Side-chain swaps in a minibinder against a Streptomyces SCP2 protein

The target is an SCP2 sterol-binding domain-containing protein from Streptomyces.

Target sequence: MVAADLRNDAERSLDQLFDWCCAGTGARPPGRPGVFRFVVTTPTGTRTRYVTSTDEGASVLRTAPCPPNSTVTVSQEDLTRLVLGDLRGSLAFATGALQIEGDVFLAMTWIDQLRRGL

Starting binder: SPIGQIAQLEGEIEALERGILKDQADLKETVKKIREVLKEDPAAAGNPNGQPELKRLLKKLGRLDRSISNGWSEAVEKWDEIKELEAML

The two are predicted to dock like this:
């Protein structure tokens, strides 16, 4: 899946977005491993996904494999923008579009790496 | 030694973290000020260069954003270096 297809299908399911993000991070030099709880607001309600990031890559789950290092709250629209590079993580955090509880530094480092997958 | 190099890299990452968090706090304050200017002068959104305070704040926002992004990238590189050194142990 190329970045242009993701933008054209901005209404794609949240799972496709996370699958694309995790595939991208698997192709880049790894950062610190972590478990992140994503609380994503959508027009039809809040959805929760867990991302595990290790030296071997990242994957997305519906249930936590262990207590998360960070909880990230973000809208689906803004998450899509972060992934596509249309919104910077530091700016999203500064505006409140991206809210982080727990280990802020670890979460922001992983979020910054999303752009590198492109 | 690898153990000593790891300790130095860990210290460098801690210093980066402190600098990044300070820059992030400054970025949040800059965003707050931009919002205040636009509340008082909504037309400036369409012509930011015509409002001197907004122009200054947008320039500062861009500088802070780049500094923060560079800091995250540097921290990742140092974590990768630590992993390389740990593999030698």
């Amino acid at each position: 899946m190329v970045a242009a297809d993701l933008r054209n299908d901005a209404e794609r399911s949240l799972d496709q977005l996370f699958d694309w993000c995790c595939a991208g991070t698997g192709a880049r030099p790894p950062g610190r491993p972590g478990v992140f709880r994503f609380v994503v607001t959508t027009p039809t309600g809040t959805r929760t996904r867990y991302v595990t990031s290790t030296d071997e890559g990242a994957s997305v789950l519906r249930t936590a494999p262990c207590p998360p290092n960070s909880t990230v709250t973000v809208s689906q629209e803004d998450l899509t923008r972060l992934v596509l590079g249309d919104l910077r993580g530091s700016l999203a955090f500064a505006t409140g579009a991206l809210q982080i509880e727990g280990d802020v530094f670890l979460a922001m480092t992983w979020i910054d790496q999303l752009r590198r997958g492109l | 030694s690898p153990i000593g190099q790891i300790a130095q890299l860990e210290g460098e990452i801690e210093a980066l973290e402190r600098g990044i968090l300070k820059d992030q706090a400054d970025l949040k304050e800059t965003v707050k000020k931009i919002r205040e200017v636009l509340k008082e002068d909504p037309a400036a959104a369409g012509n930011p260069n015509g409002q001197p305070e907004l122009k200054r704040l947008l320039k500062k926002l861009g500088r802070l954003d780049r500094s923060i992004s560079n800091g995250w990238s540097e921290a990742v590189e140092k974590w990768d270096e630590i992993k390389e050194l740990e593999a030698m142990l």

Every structure and every change in binding described here is a computed prediction rather than a measurement.

Problem 1. What does I68E, in helix 3 of the starting binder, do?

Solution. It is predicted to diminish binding. Neither version can be placed reliably on the target, so contacts cannot explain the cost of trading a hydrophobic side chain for a charged one. The starting design remains the current lead.

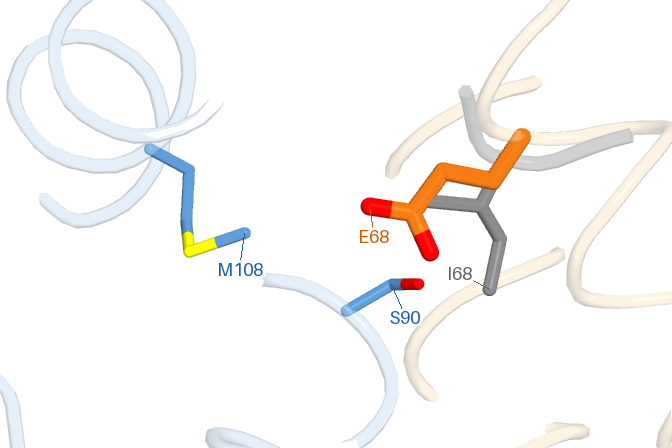
I68E beside target S90 and M108, with the old side chain gray, the new one orange and target residues blue. Throughout, dashed lines are the polar contacts of just the one model drawn; the description keeps to bonds found in a majority of the models.

Problem 2. How does K28Q in helix 1 fare?

Solution. This swap is predicted to be neutral and is not kept. The glutamine rests against target A94, but the lysine version has no dependable placement for comparison.

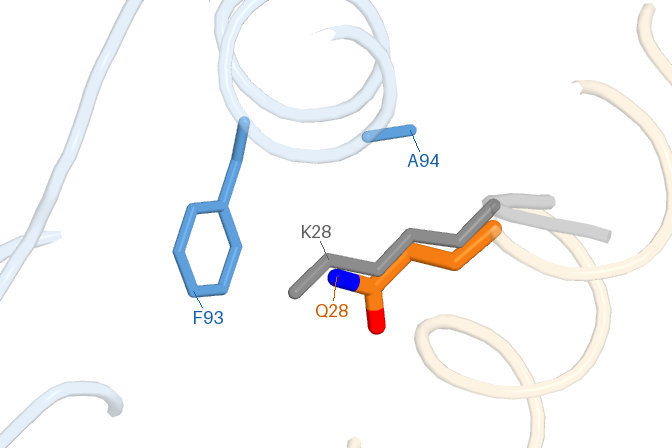
K28Q with target F93 and A94.

Problem 3. What follows from K83N in helix 3?

Solution. The predicted effect is neutral, and K83 stays. The shorter, uncharged asparagine finds no consistent partner on the target.

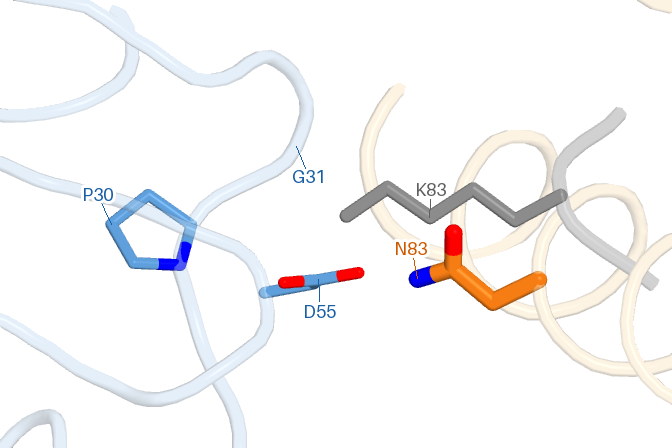
K83N near target P30, G31 and D55.

Problem 4. How does Q24S in helix 1 compare with the current lead?

Solution. It is predicted to be deleterious and is dropped. Serine is smaller than glutamine and still polar, but with both binding modes uncertain, no contact accounts for the decline.

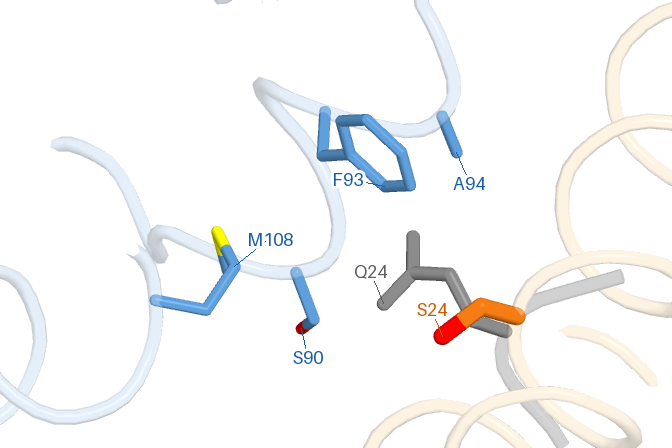
Q24S with target S90, F93, A94 and M108.

Problem 5. What is the effect of A75S in helix 3?

Solution. Adding this hydroxyl is predicted to be neutral. The serine makes no lasting contact with the target, and the starting design is still the current lead.

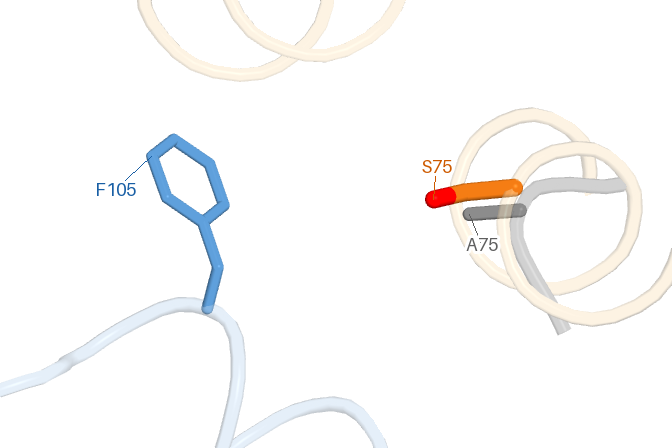
A75S beside target F105.

Problem 6. What does Q24L in helix 1 do?

Solution. It is predicted to boost binding greatly. Where the glutamine version had no reliable placement, the binder now sets L24 against S90 and F93 on a target helix. Since polar glutamine and serine both fare worse, the likely reason is that leucine offers a nonpolar surface to the F93 ring. This variant becomes the current lead.

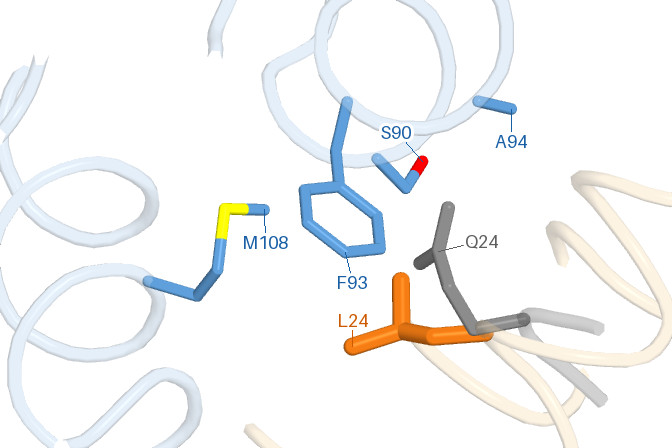
Q24L with target S90, F93, A94 and M108.

Problem 7. What happens when L21P and K28R are made together in helix 1?

Solution. The pair is predicted to be strongly deleterious and is discarded. Binder L21 lies against target V104 and F105, whereas proline keeps only F105. The new arginine retains lysine's contact with target A94 and adds F93, including a hydrogen bond to its backbone. Elsewhere, binder L24 reaches target M108, and binder E17 no longer sits near the like charge of target D103. Proline's tendency to break helices may outweigh these apparent gains, though the round isolates neither swap.

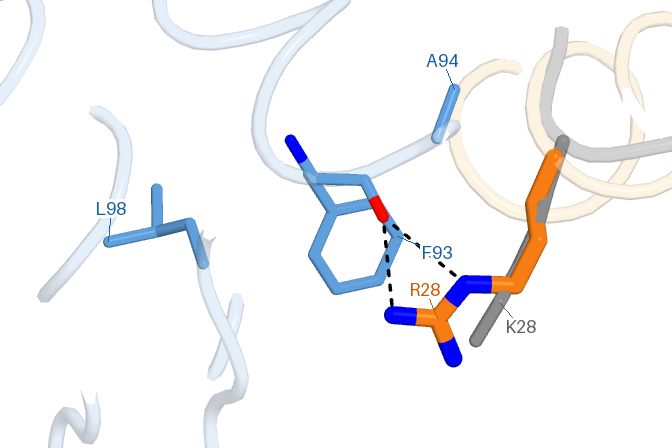
Binder swap K28R with target F93, A94 and L98.

Problem 8. How does L24K in helix 1 fare?

Solution. Binding is predicted to diminish sharply, so L24 stays. Leucine meets target S90 and F93, but with lysine the binder can no longer be positioned with confidence. Together with glutamine and serine, this suggests a site that favors a hydrophobic side chain over a polar or charged one.

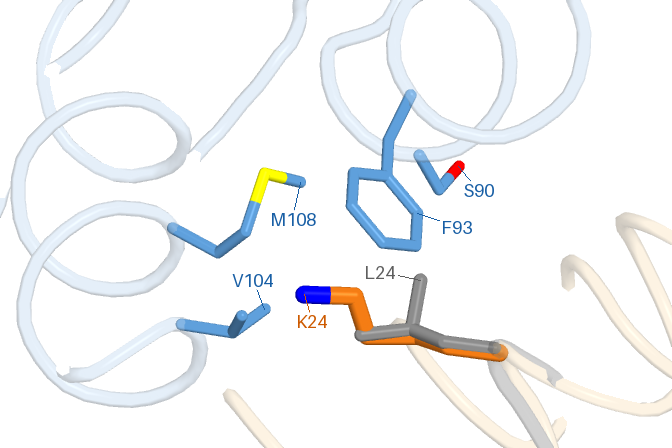
L24K, overlaid on the earlier design's pose, with target S90, F93, V104 and M108.

Problem 9. What comes of E17M in helix 1?

Solution. The swap is predicted to be deleterious and is not carried forward. Both side chains touch target F105, and methionine removes a negative charge near target D103, which would ordinarily seem helpful. Binder L27 does lose its contact with target L91, but the local contacts leave the result unexplained.

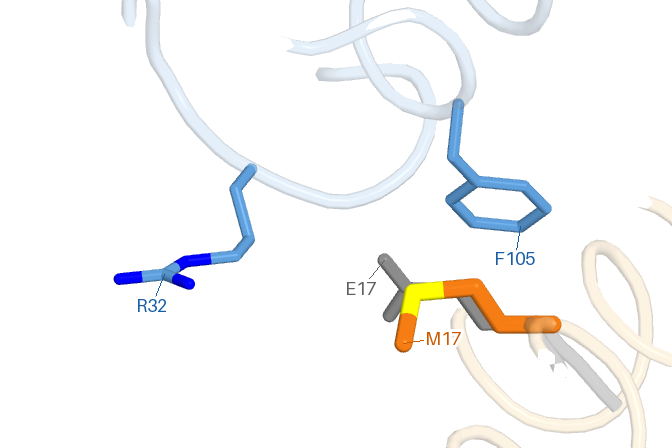
E17M near target R32 and F105.

Problem 10. How does D65Y in helix 3 affect the design?

Solution. It is predicted to diminish binding greatly, and D65 is retained. The aspartate forms a salt bridge with target R88 and a hydrogen bond with target S90, while the tyrosine variant has no trustworthy binding mode. A bulky, uncharged ring probably cannot stand in for the carboxylate at this polar site.

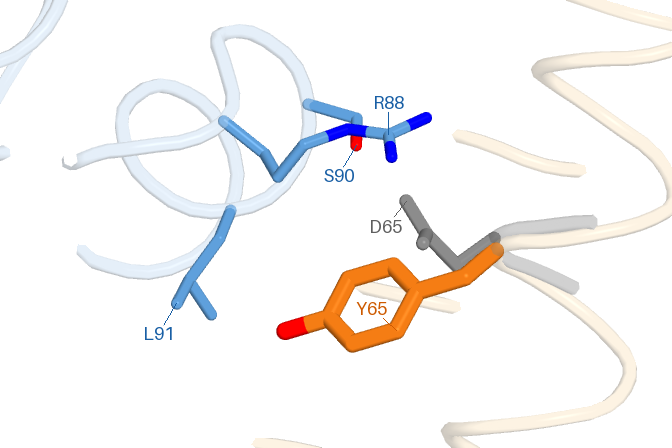
D65Y with target R88, S90 and L91.

Problem 11. What do L27I in helix 1 and K83T in helix 3 do together?

Solution. They are predicted to be deleterious, and neither is kept. Binder L27 touches target S90, L91 and A94, but isoleucine, which branches nearer the backbone, reaches only A94. Threonine gives up lysine's salt bridge with target D55 and merely grazes target P29. These losses seem to outweigh a new salt bridge from binder E17 to target R32 and new contacts from binder L24 and V76 to target M108 and R116, respectively. Either swap could be responsible.

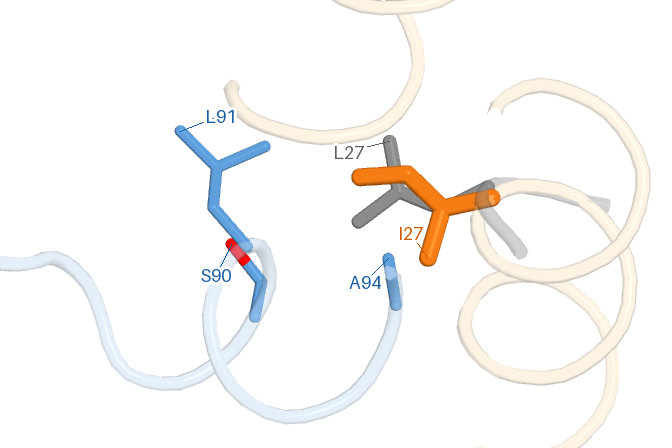
L27I beside target S90, L91 and A94.

Problem 12. What results from L27A in helix 1 with L61Y in helix 3?

Solution. The combination is predicted to be beneficial and becomes the current lead. Alanine gives up leucine's contacts with target S90 and L91 and only brushes A94. Tyrosine leans on target L91, as the leucine it replaces did. Shrinking one side chain may make room for enlarging the other, but neither swap can be credited alone.

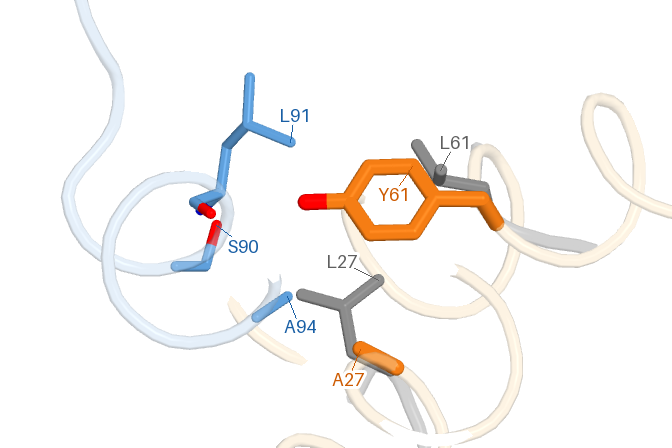
L27A and L61Y with target S90, L91 and A94.

Problem 13. What is the effect of W72L in helix 3?

Solution. A large boost in binding is predicted, and the swap joins the current lead. Tryptophan contacts target F105, M108 and T109, with a hydrogen bond to T109. Leucine loses that bond but keeps those neighbors and adds target D112. In helix 1, binder I13 gains target F105, binder K28 gains target F93, and binder L24 trades target S90 for M108. The smaller side chain plausibly lets both helices settle more snugly.

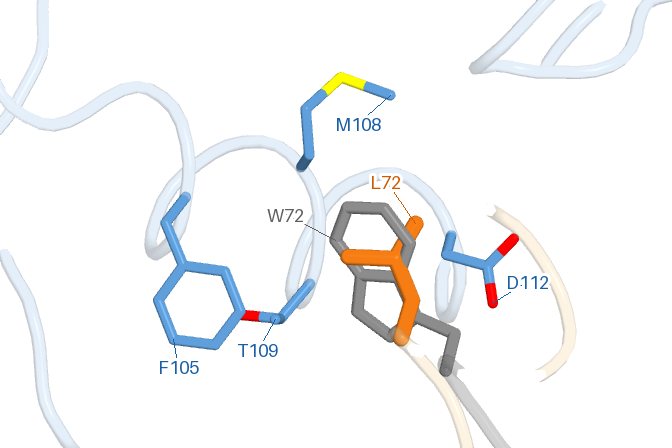
W72L with target F105, M108, T109 and D112.

Problem 14. How does W79Y in helix 3 fare?

Solution. It is predicted to be neutral, so W79 stays. Tryptophan spans the target's loop residues G31 and R32 and its helical F105, L106 and T109. Tyrosine touches only the loop, at G31, R32 and P33, which suggests that an aromatic ring against the loop may suffice.

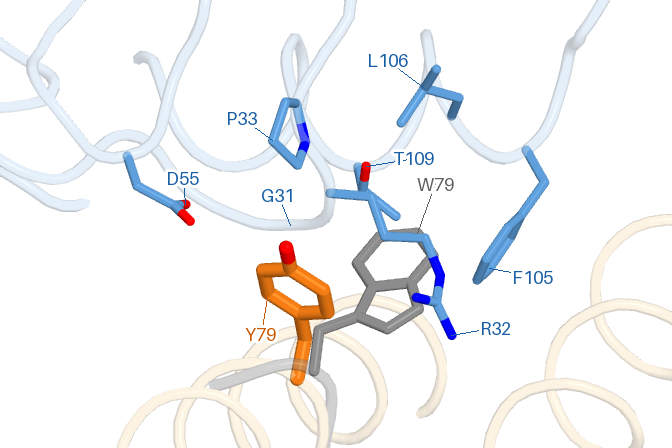
W79Y among target G31, R32, P33, D55, F105, L106 and T109.

Problem 15. What does K28E in helix 1 do?

Solution. The charge reversal is predicted to be neutral and is not adopted. Both side chains lie along target F93 and A94, so their hydrocarbon stems probably matter more than their charged tips. This fits the indifference to glutamine in round 2.

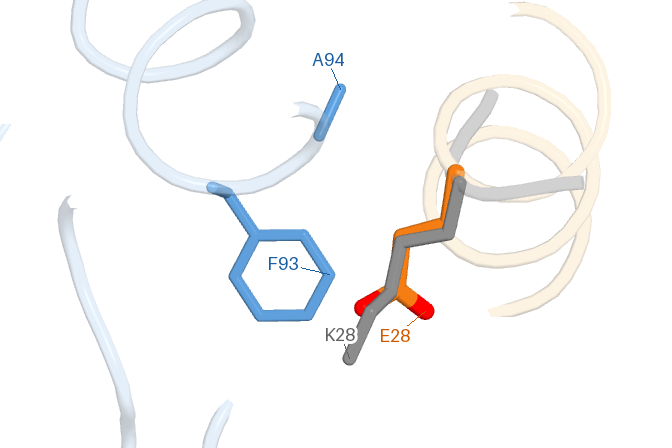
K28E beside target F93 and A94.

Problem 16. What follows from R35H in helix 1 plus D80L in helix 3?

Solution. Together they are predicted to be neutral, leaving the current lead unchanged. Histidine loses arginine's contact with target T95, including a backbone hydrogen bond. Binder D80 touches target P30 and hydrogen bonds to the G31 backbone, whereas leucine only skims target R28. Binder K83 also loses its bond to target G31. These polar links may be worth little because water can replace them.

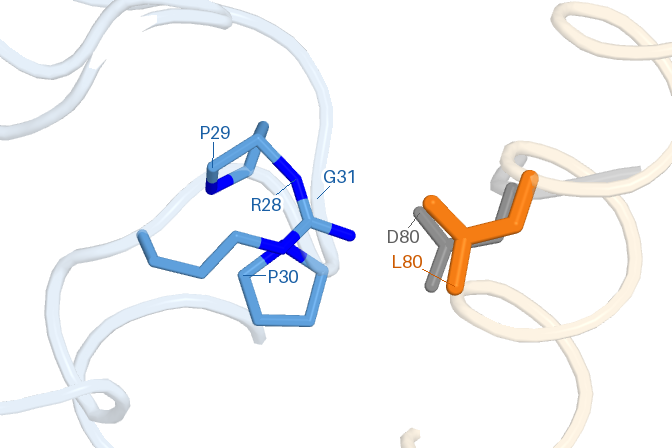
D80L near target R28, P29, P30 and G31.

Problem 17. How does D65E in helix 3 compare with the current lead?

Solution. Lengthening the acid is predicted to be neutral, and D65 stays. Glutamate preserves the salt bridge with target R88 but drops the hydrogen bond to target S90. Set beside the tyrosine result, this suggests that the charge pairing matters more than that bond.

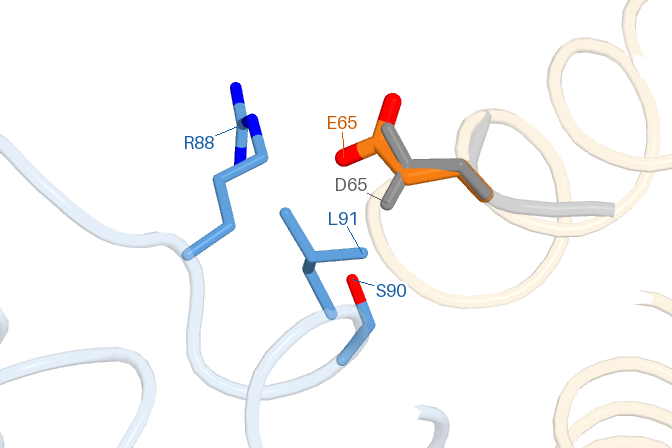
D65E with target R88, S90 and L91.

Problem 18. What happens with A75Y and V76Y together in helix 3?

Solution. The pair is predicted to be neutral and is not kept. Y75 retains alanine's contact with target F105, adds G31 and T109, and hydrogen bonds to the R32 backbone. Where valine touched target P30 and T109, Y76 touches P30 and Q113 and hydrogen bonds to D112 and the T109 backbone. Binder W79 also gains a bond to the target's G31 backbone. However, binder I13, K28 and S69 lose their links to target F105, F93 and R88, respectively, so gains and losses may cancel.

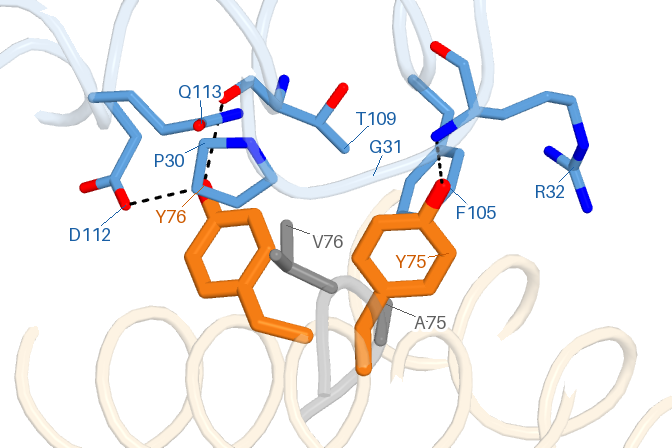
A75Y and V76Y with target P30, G31, R32, F105, T109, D112 and Q113.

The best design of the series carries Q24L, L27A, L61Y and W72L. It has a confidently modelled interface and is predicted to bind far better than the start.

Final binder: SPIGQIAQLEGEIEALERGILKDLADAKETVKKIREVLKEDPAAAGNPNGQPELKRLLKKYGRLDRSISNGLSEAVEKWDEIKELEAML

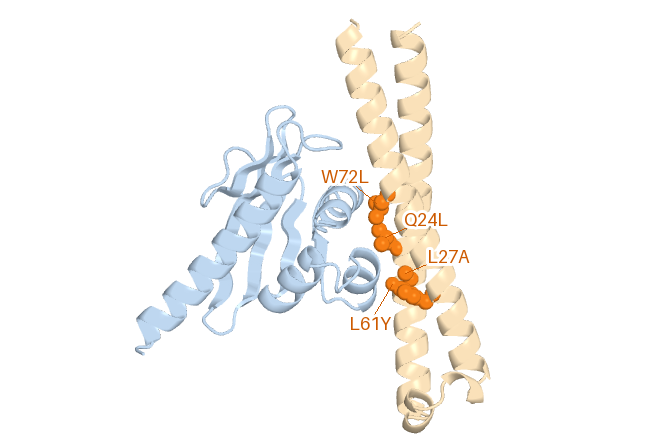
The whole final complex, with the target pale blue, the binder pale orange and side chains that differ from the start as orange spheres.

The predictions favor a binder whose helices 1 and 3 cover the target's hydrophobic F93, V104, F105 and M108. Leucines at binder positions 24 and 72 have the clearest support, while binder I13, I20, L21, A75 and W79 gather around target F105. Near target L91, a small residue at binder position 27 is favored in combination with tyrosine at 61. Position 65 does best with an acid, aspartate or glutamate, facing target R88. Position 79 accepts tryptophan or tyrosine, and position 28 tolerates either charge.

On the binder, the predictions disfavor polar or charged residues at 24, tryptophan at 72, tyrosine at 65, glutamate at 68 and methionine at 17, as well as the pairs L21P with K28R and L27I with K83T. Overall, they appear to reward well-sized hydrophobic side chains and the salt bridge to target R88 more than extra bulk or additional hydrogen bonds.